The target is a restriction endonuclease domain-containing protein from Cyanobacteriota, possibly just one domain of it, and the binder is a 94-residue minibinder.

Target sequence: MPRTPDYIGVSLLIEGGHKEQVRFSTIQEFQKWYQGVLVPNSDGKEFINVPIKTAQGEYMVVRPATILGIRVEPVFLSSVDRSFVEE

Starting binder sequence: SYFSLIIIFYDGKPNLLIVPKKEDAIEFLKEFLKEVKDEDEILEGFKDRDYIRKVLEQWAESGLIDEEEVEEYLDEELDEQKEEIKKLIKEIKN

A model of the two together, with the target as the first chain:
């Protein structure tokens, strides 16, 4: 059984070479946002919300059409300090 | 499910990359590959399909991707993406 990550790190690569890093508390929250918000609006010119802190209700706004791709990384804080990262 | 799923070997490990719109995949890869210093690592990584399957299965078990996407990617997308990445590496290095 895989361990539950402390959060899901997501790096957005946006047109023009801009990179934004955001976090989701769980894989389920990431999937709900990705499949429920990003994918249905992927051609859209309207801004969508990207949650940046789950406990605080913070978000950023972005046009989905400007997101070229994302890198997804599960993060485990309880078993490492900042100098050691395992896949 | 995802629009496009890319596994890329970078910095000594497999990386999960997701492209929401298939048509952005080429532009995304161009931007990503500009920063790559070891393109041979990427090309060599695509040769080990058994390892790619193991990585994809682990990601599916953890919930990062759907289990259905593992076979779909291996059967339908991997070879095309490998060839596109080879083309892009040649373009960037020329």

Every structure and every verdict on binding below was computed with a structure prediction model; nothing was measured in the lab.

## Variant 1: V19S + P20R

V19S + P20R, applied to the starting design, was predicted to yield a looser binder of the target. Both positions are on the binder's strand 2. V19 had only marginal contact with the target's L68 and G69, while P20 lay against the target's L38. In the variant, S19 hydrogen-bonded to the backbone of L68, and R20 reached S42 and A65, with a hydrogen bond to the A65 backbone. The whole pose shifted, though, and binder I18 lost its contact with V72, as did K21 with S42. My inference is that the new polar contacts didn't make up for the lost nonpolar ones. The starting design stayed the reference.

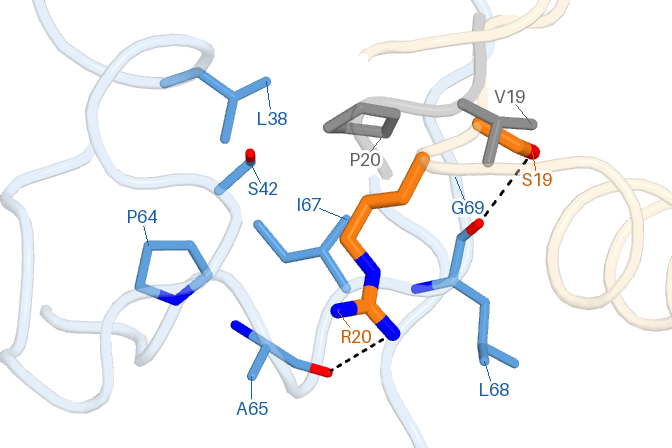
Close-up of V19S + P20R, with the old side chains in gray, the new ones in orange and target residues including L38, S42, A65 and L68 in blue. These views use one predicted model apiece and draw its polar contacts as dashes; the text counts only contacts that most of the models share.

## Variant 2: F3I + N15Q + L17M + D24Q

Judged against the reference, F3I + N15Q + L17M + D24Q conferred much diminished predicted binding. F3, on strand 1, only grazed the target's Y34. On strand 2, N15 hydrogen-bonded to the target's R71 and L17 rested on the same arginine. D24, in the loop that follows, touched L68. The model reached no dependable pose for this variant, so there are no new contacts to compare, and nothing shows which of the four mutations did the damage. The reference was unchanged.

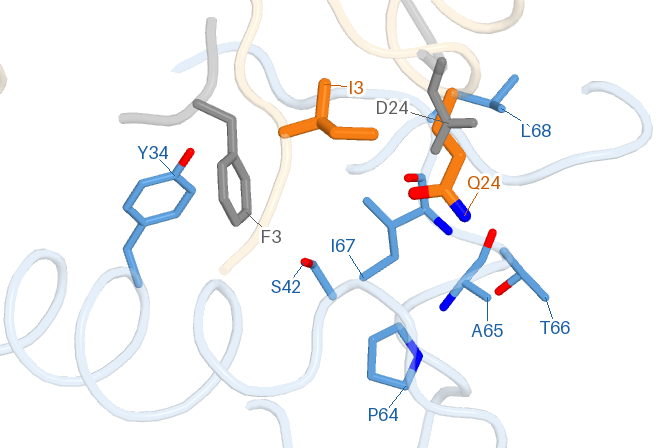
Close-up of F3I and D24Q, with the variant laid onto the earlier design's pose, near target residues Y34, S42, A65 and L68.

## Variant 3: I18V + K21H

Carrying I18V + K21H, the binder was predicted to attach to the target far less firmly. I18, on strand 2, sat against the target's Y34, I70 and V72 and shared a backbone hydrogen bond with I70. K21, in the next loop, lay along S42 and D43 and formed a salt bridge with D43. Again the predicted pose was too uncertain to read. Valine is smaller than isoleucine, and histidine is a less dependable positive charge than lysine, so either change could plausibly have weakened its site. The variant can't separate them, and the reference stood.

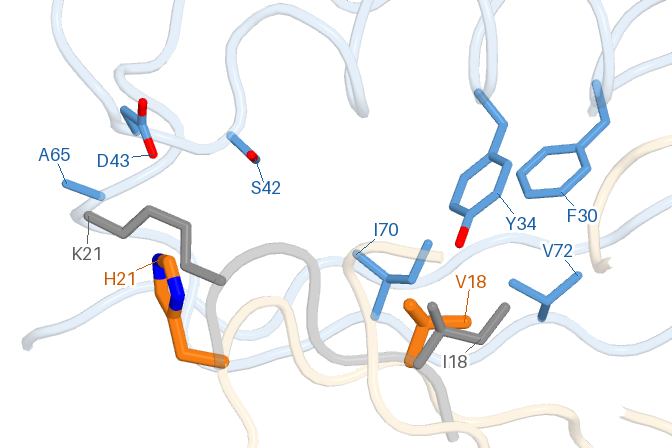
Close-up of I18V + K21H, with target residues Y34, S42, D43, I70 and V72 among those drawn.

## Variant 4: Y2F + F3P + N15S + I52V

With Y2F + F3P + N15S + I52V engineered into the binder, the target was predicted to find it a much looser partner. Y2, in the N-terminal loop, touched the target's F30 and Y34 and hydrogen-bonded to Q31. F3 had slight contact with Y34, N15 hydrogen-bonded to R71, and I52 on helix 3 had no steady contact. No trustworthy pose came out of this one either. Y2F does remove the hydroxyl group, which may have cost the Q31 hydrogen bond, but the other mutations could matter as much. The starting design remained the reference.

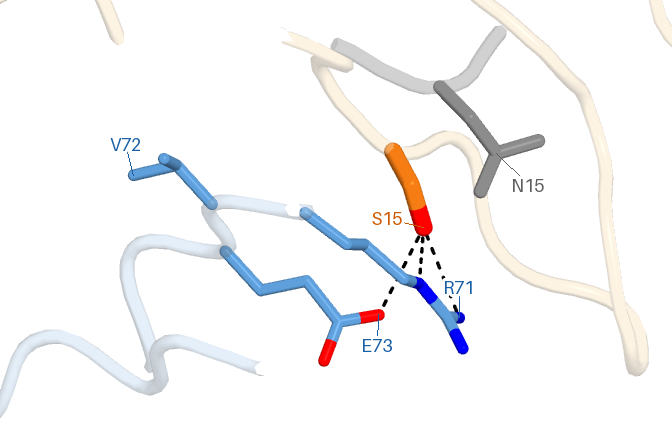
Close-up of N15S, with target residues R71, V72 and E73 drawn.

## Variant 5: N15H + S62I

N15H + S62I, compared with the reference, was predicted to enhance affinity for the target. On strand 2, N15's hydrogen bond to R71 gave way to H15 lying against that same arginine. On helix 3, S62 had little contact with I27, whereas I62 sat against both I27 and P74. Binder L64 also gained contact with F30 and V72. A likely reason is that isoleucine offers this nonpolar patch more greasy surface than serine can, though the two mutations weren't tested apart. Both were carried forward in the new reference.

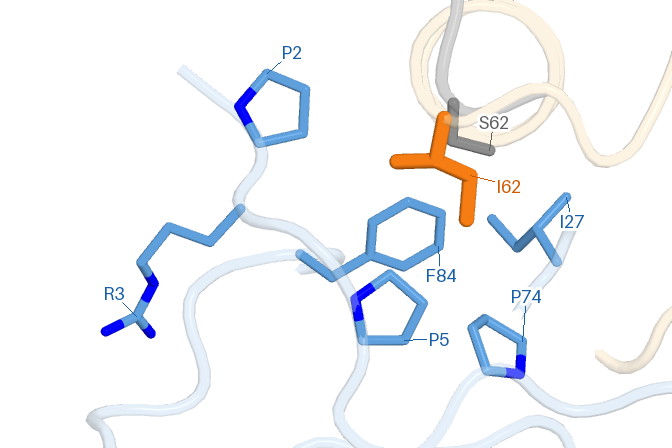
Close-up of S62I, with target residues P5, I27, P74 and F84 among those drawn.

## Variant 6: F3A + F28V

F3A + F28V, applied to this binder, was predicted to yield a tighter binder of the target. Residue 3 on strand 1 had no steady contact before or after. F28, on helix 1, had covered the target's L13, L68 and G69; the smaller V28 kept L13 and L68 but let go of G69. Elsewhere, F32 gained contact with R71, while L16 lost V72 and D24 lost L68. Valine is still nonpolar, so it suits the site, but the contacts don't really explain the improvement. Both mutations joined N15H and S62I in the reference.

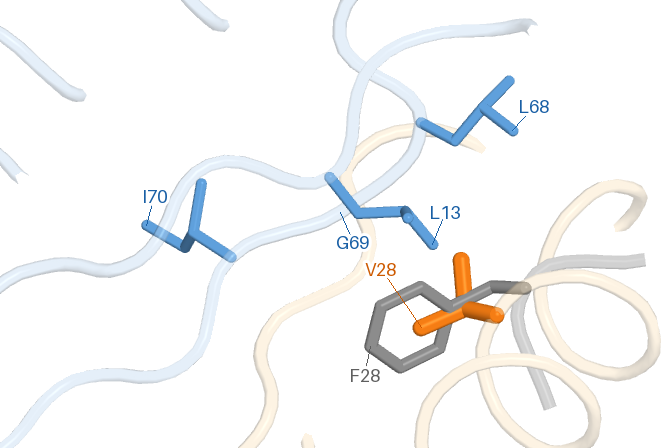
Close-up of F28V, with target residues L13, L68, G69 and I70 drawn.

## Variant 7: Y10E + Q58E + E77V + I92L

Judged against the reference, Y10E + Q58E + E77V + I92L conferred diminished predicted binding. Y10, on strand 1, had hydrogen-bonded to the target's R71, and E10 replaced that with a salt bridge. The other three, at helix positions 58, 77 and 92, had no steady target contact either way. H15 picked up hydrogen bonds to R71 and E73, but K13 lost its salt bridge with E73, and I18 lost I70. The gain at R71 was perhaps offset by the ion pair lost next door. The reference was kept.

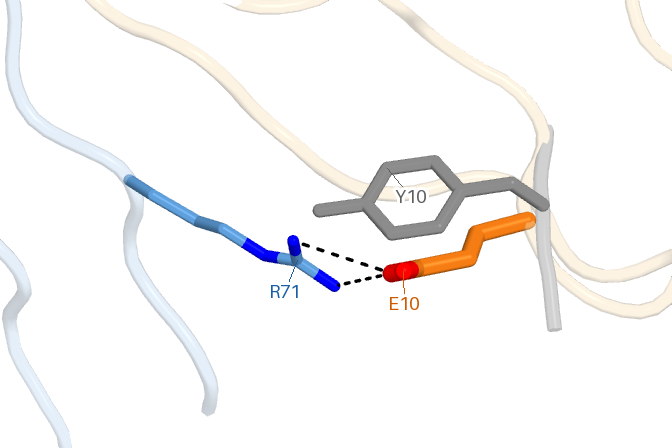
Close-up of Y10E, with target residue R71 drawn.

## Variant 8: I18W + G63Y

Carrying I18W + G63Y, the binder was predicted to attach to the target far less firmly. W18 on strand 2 actually touched more than I18 had: it kept Y34, I70 and the backbone pairing with I70, and added L38, V39 and a hydrogen bond to Y34, though it lost V72. In the loop after helix 3, G63 gave up its backbone hydrogen bond to Q31, and Y63 turned to V72 instead. The pose shifted, costing P20 its contact with L38 and E61 its contact with P2. Two much bulkier side chains may simply not have fitted the original docking. The reference stayed put.

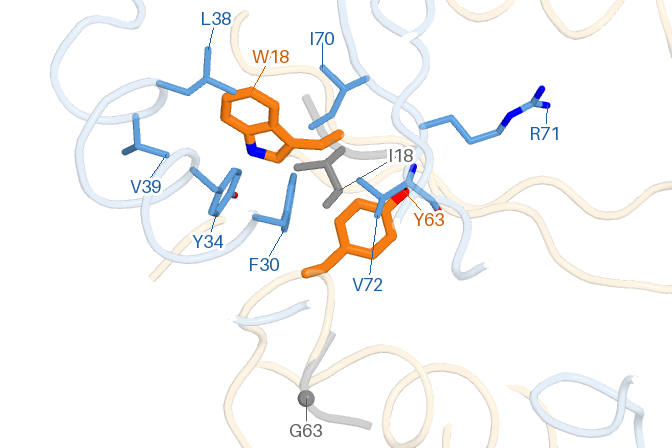
Close-up of I18W + G63Y, with target residues Y34, L38, V39, I70 and V72 among those drawn.

## Variant 9: K21T + F32H

With K21T + F32H engineered in, the target was predicted to find the binder a much looser partner. K21, in the loop after strand 2, had lain against S42 and hydrogen-bonded to its backbone; T21 made no steady contact. F32, on helix 1, had covered the target's K19 and R71, and H32 kept only a trace of contact with R71. I18 also lost V72, and P20 lost L38. Threonine is shorter than lysine and uncharged, which probably explains the empty spot at 21. The reference was unchanged.

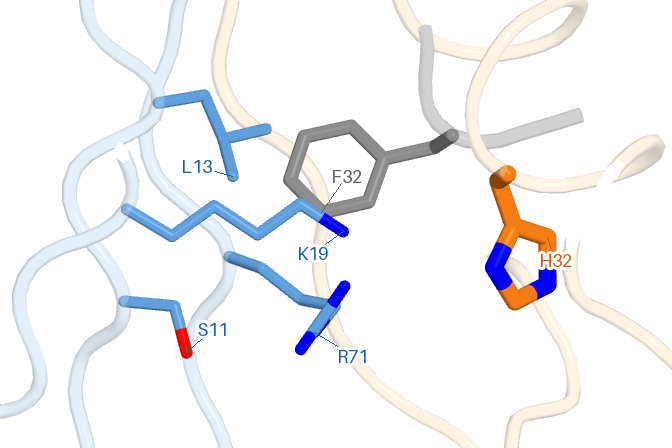
Close-up of F32H, with target residues S11, L13, K19 and R71 drawn.

## Variant 10: H15E + P20Q + E27I + E61F

H15E + P20Q + E27I + E61F, compared with the reference, was predicted to reduce affinity for the target sharply. Taken singly, several sites looked fine. E15 kept contact with R71 and added a salt bridge, I27 on helix 1 still touched L68, and F61 on helix 3 swapped P2 for P5 and I27. On strand 2, however, Q20 lost P20's contact with L38. The pose shifted, I18 lost V72, and G63 lost its backbone hydrogen bond to Q31. Polar glutamine is a poorer match than proline for a leucine, but that can't be shown to be the cause here. The reference held.

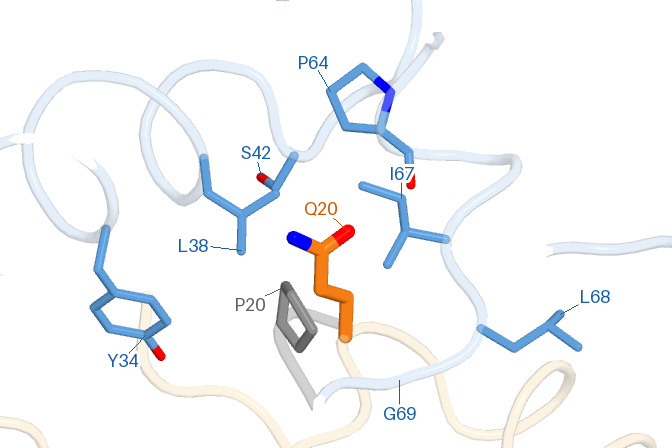
Close-up of P20Q, with target residues L38, S42, I67 and L68 among those drawn.

## Variant 11: L16W + P20S + K21H + Q58D

L16W + P20S + K21H + Q58D, applied to this binder, was predicted to yield a much looser binder of the target. W16 on strand 2 kept its backbone pairing with V72 and gained side-chain contact there. S20 gave up L38 for hydrogen bonds to the backbone of I67 and L68. H21 left S42 and hydrogen-bonded to D43, while residue 58 on helix 3 stayed out of contact. I18 lost V72 and G63 lost its backbone hydrogen bond to Q31. Those losses look modest beside the gains, so the contacts don't account for so large a drop. The reference remained in place.

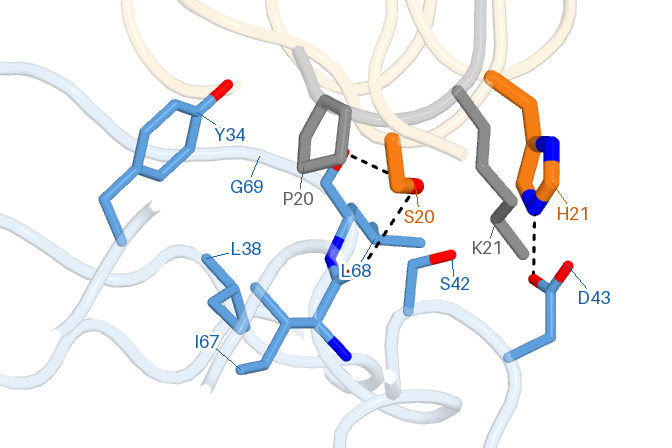
Close-up of P20S + K21H, with target residues L38, S42, D43, I67 and L68 among those drawn.

## Variant 12: I18S + F32Q

Judged against the reference, I18S + F32Q conferred much diminished predicted binding. S18 kept the backbone pairing with I70 and contact with Y34 and I70, and even hydrogen-bonded to Y34, but lost V72. On helix 1, Q32 exchanged F32's contacts with K19 and R71 for contact with L13 and a hydrogen bond to R71. Both mutations put a polar side chain where a larger nonpolar one had been, and the lost greasy surface probably mattered more than the new hydrogen bonds. The reference carried on.

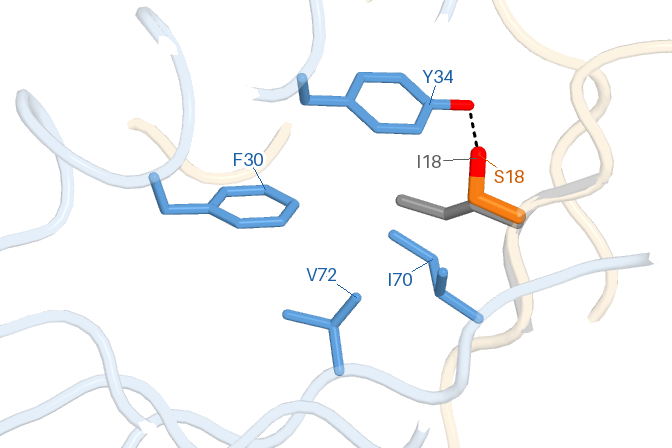
Close-up of I18S, with target residues F30, Y34, I70 and V72 drawn.

## Variant 13: E27D + E35F

Carrying E27D + E35F, the binder was predicted to attach to the target less firmly. Both sit on helix 1. E27 had rested on L68, and the shorter D27 lost that contact. E35 had lain along the target's K19 and formed a salt bridge with it; F35 made no steady contact at all. S1 gained a backbone hydrogen bond to Q35, while I18 lost I70. Phenylalanine has no charge to offer a lysine, which is a plausible part of the loss. The reference was retained.

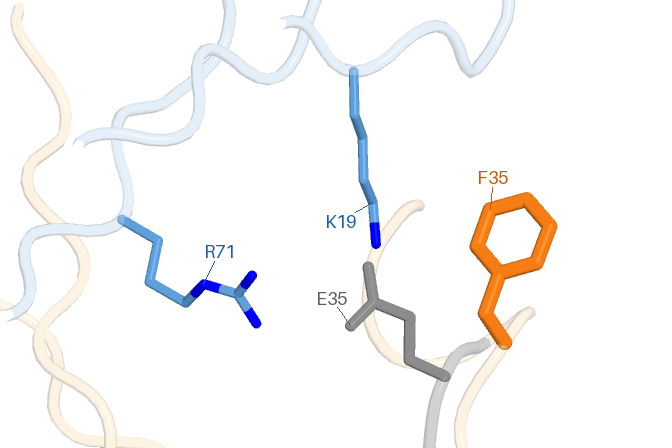
Close-up of E35F, with target residues K19 and R71 drawn.

## Variant 14: I6R + E23K + V70A + K82I

With I6R + E23K + V70A + K82I engineered in, the target was predicted to find the binder a tighter partner. Residues 6 (strand 1), 70 and 82 (both helix 4) had no steady target contact before or after. E23, in the loop after strand 2, had none in the reference either, and in the starting design it sat close to the like-charged D43. K23 formed a salt bridge with E15, hydrogen-bonded to the backbone of A65 and touched L68. Y2 also gained L38, V39 and S42, though I18 lost V72 and P20 lost L38. A positive charge plausibly suits this acidic corner better, but the four mutations weren't separated. All four went into the new reference.

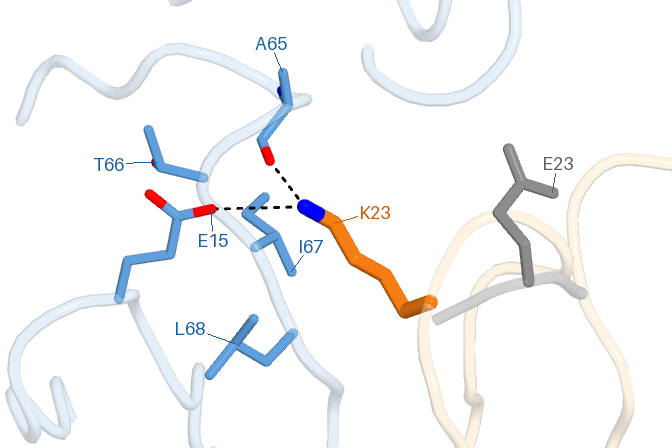
Close-up of E23K, with target residues E15, A65, I67 and L68 among those drawn.

## Variant 15: F46L + K87E

F46L + K87E, compared with the reference, was predicted to preserve affinity for the target. F46 on helix 2 and K87 on helix 4 had no steady contact with the target, and neither did their replacements. That fits the flat result, even with a charge reversal at 87. Neither mutation was carried forward.

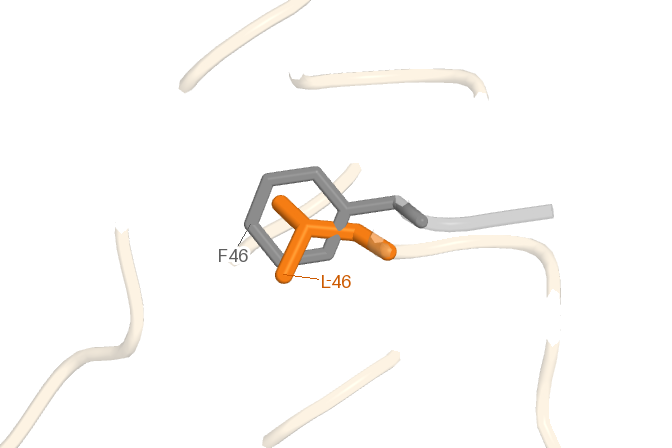
Close-up of F46L, where no target residue is close enough to be drawn.

## Variant 16: A3V + F32W

A3V + F32W, applied to this binder, was predicted to yield a looser binder of the target. V3 on strand 1 made the same slight contact with Y34 as A3. On helix 1, F32 had sat against R71, but W32 made no steady contact. I8 picked up R71, while Y2 lost Y34 and L38, and V28 lost G69. Tryptophan is aromatic too, so its larger size may be why it didn't settle in phenylalanine's place. The reference did not change.

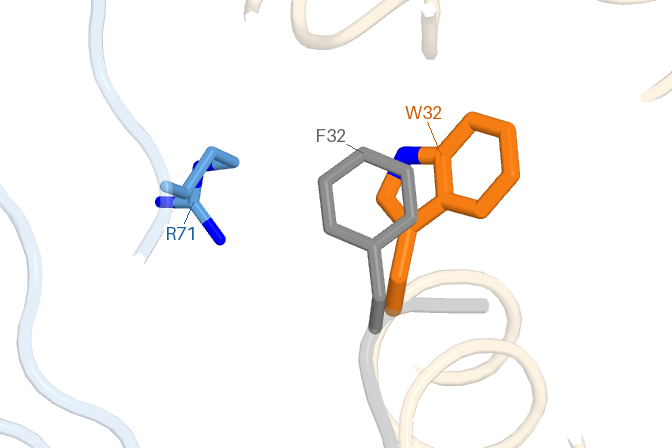
Close-up of F32W, with target residue R71 drawn.

## The best design overall

The best design was the one reached with variant 14. It carried F3A, I6R, N15H, E23K, F28V, S62I, V70A and K82I, and was predicted to bind far better than the starting design.

Final binder sequence: SYASLRIIFYDGKPHLLIVPKKKDAIEVLKEFLKEVKDEDEILEGFKDRDYIRKVLEQWAEIGLIDEEEAEEYLDEELDEQIEEIKKLIKEIKN

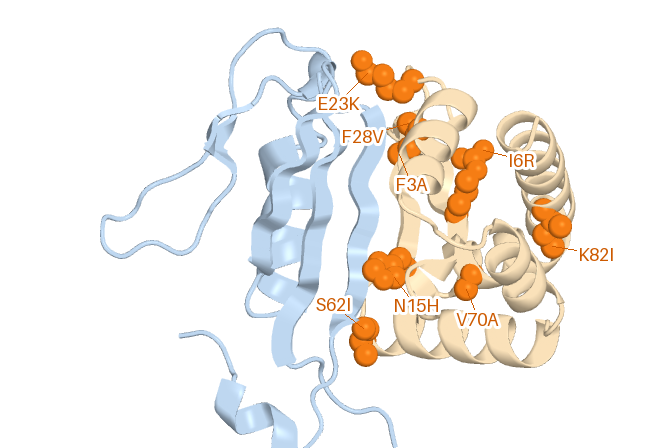
The whole final complex, with the target in pale blue, the binder in pale orange and the side chains that differ from the start as orange spheres.

## What this target wants from a binder

The predictions favor a nonpolar side chain at position 18, facing the target's Y34 and I70. Isoleucine outlasted valine, tryptophan and serine there, though each was tested alongside another mutation. Position 32 favored phenylalanine against R71: histidine, glutamine and tryptophan all appeared in losing variants. Positions 28 and 62 want compact nonpolar side chains, valine toward L68 and G69, and isoleucine toward P5 and P74.

Charge should be matched to the target. Lysines suit the acidic spots, with K13 pairing with E73, K22 with D43 and K23 with E15 in the final design. Keep lysine at 21 as well, since histidine (twice) and threonine came in variants that fell far behind. E35 answers the target's K19. At 15, histidine against R71 was in a winning pair, while glutamine, serine and glutamate were all in losing sets.

Leave the 63–64 loop free to make its backbone hydrogen bonds to Q31, and be wary of bulk at G63. Proline at 20 is the cautious choice, because arginine, glutamine and serine all came with losses, although its contact with L38 was gone in the final design.

Avoid acidic side chains near E15 and D43, and don't judge a mutation by its new contacts alone: I18W and H15E both gained some in variants that were predicted to bind far worse. Positions away from the interface, such as 46 and 87, look more forgiving.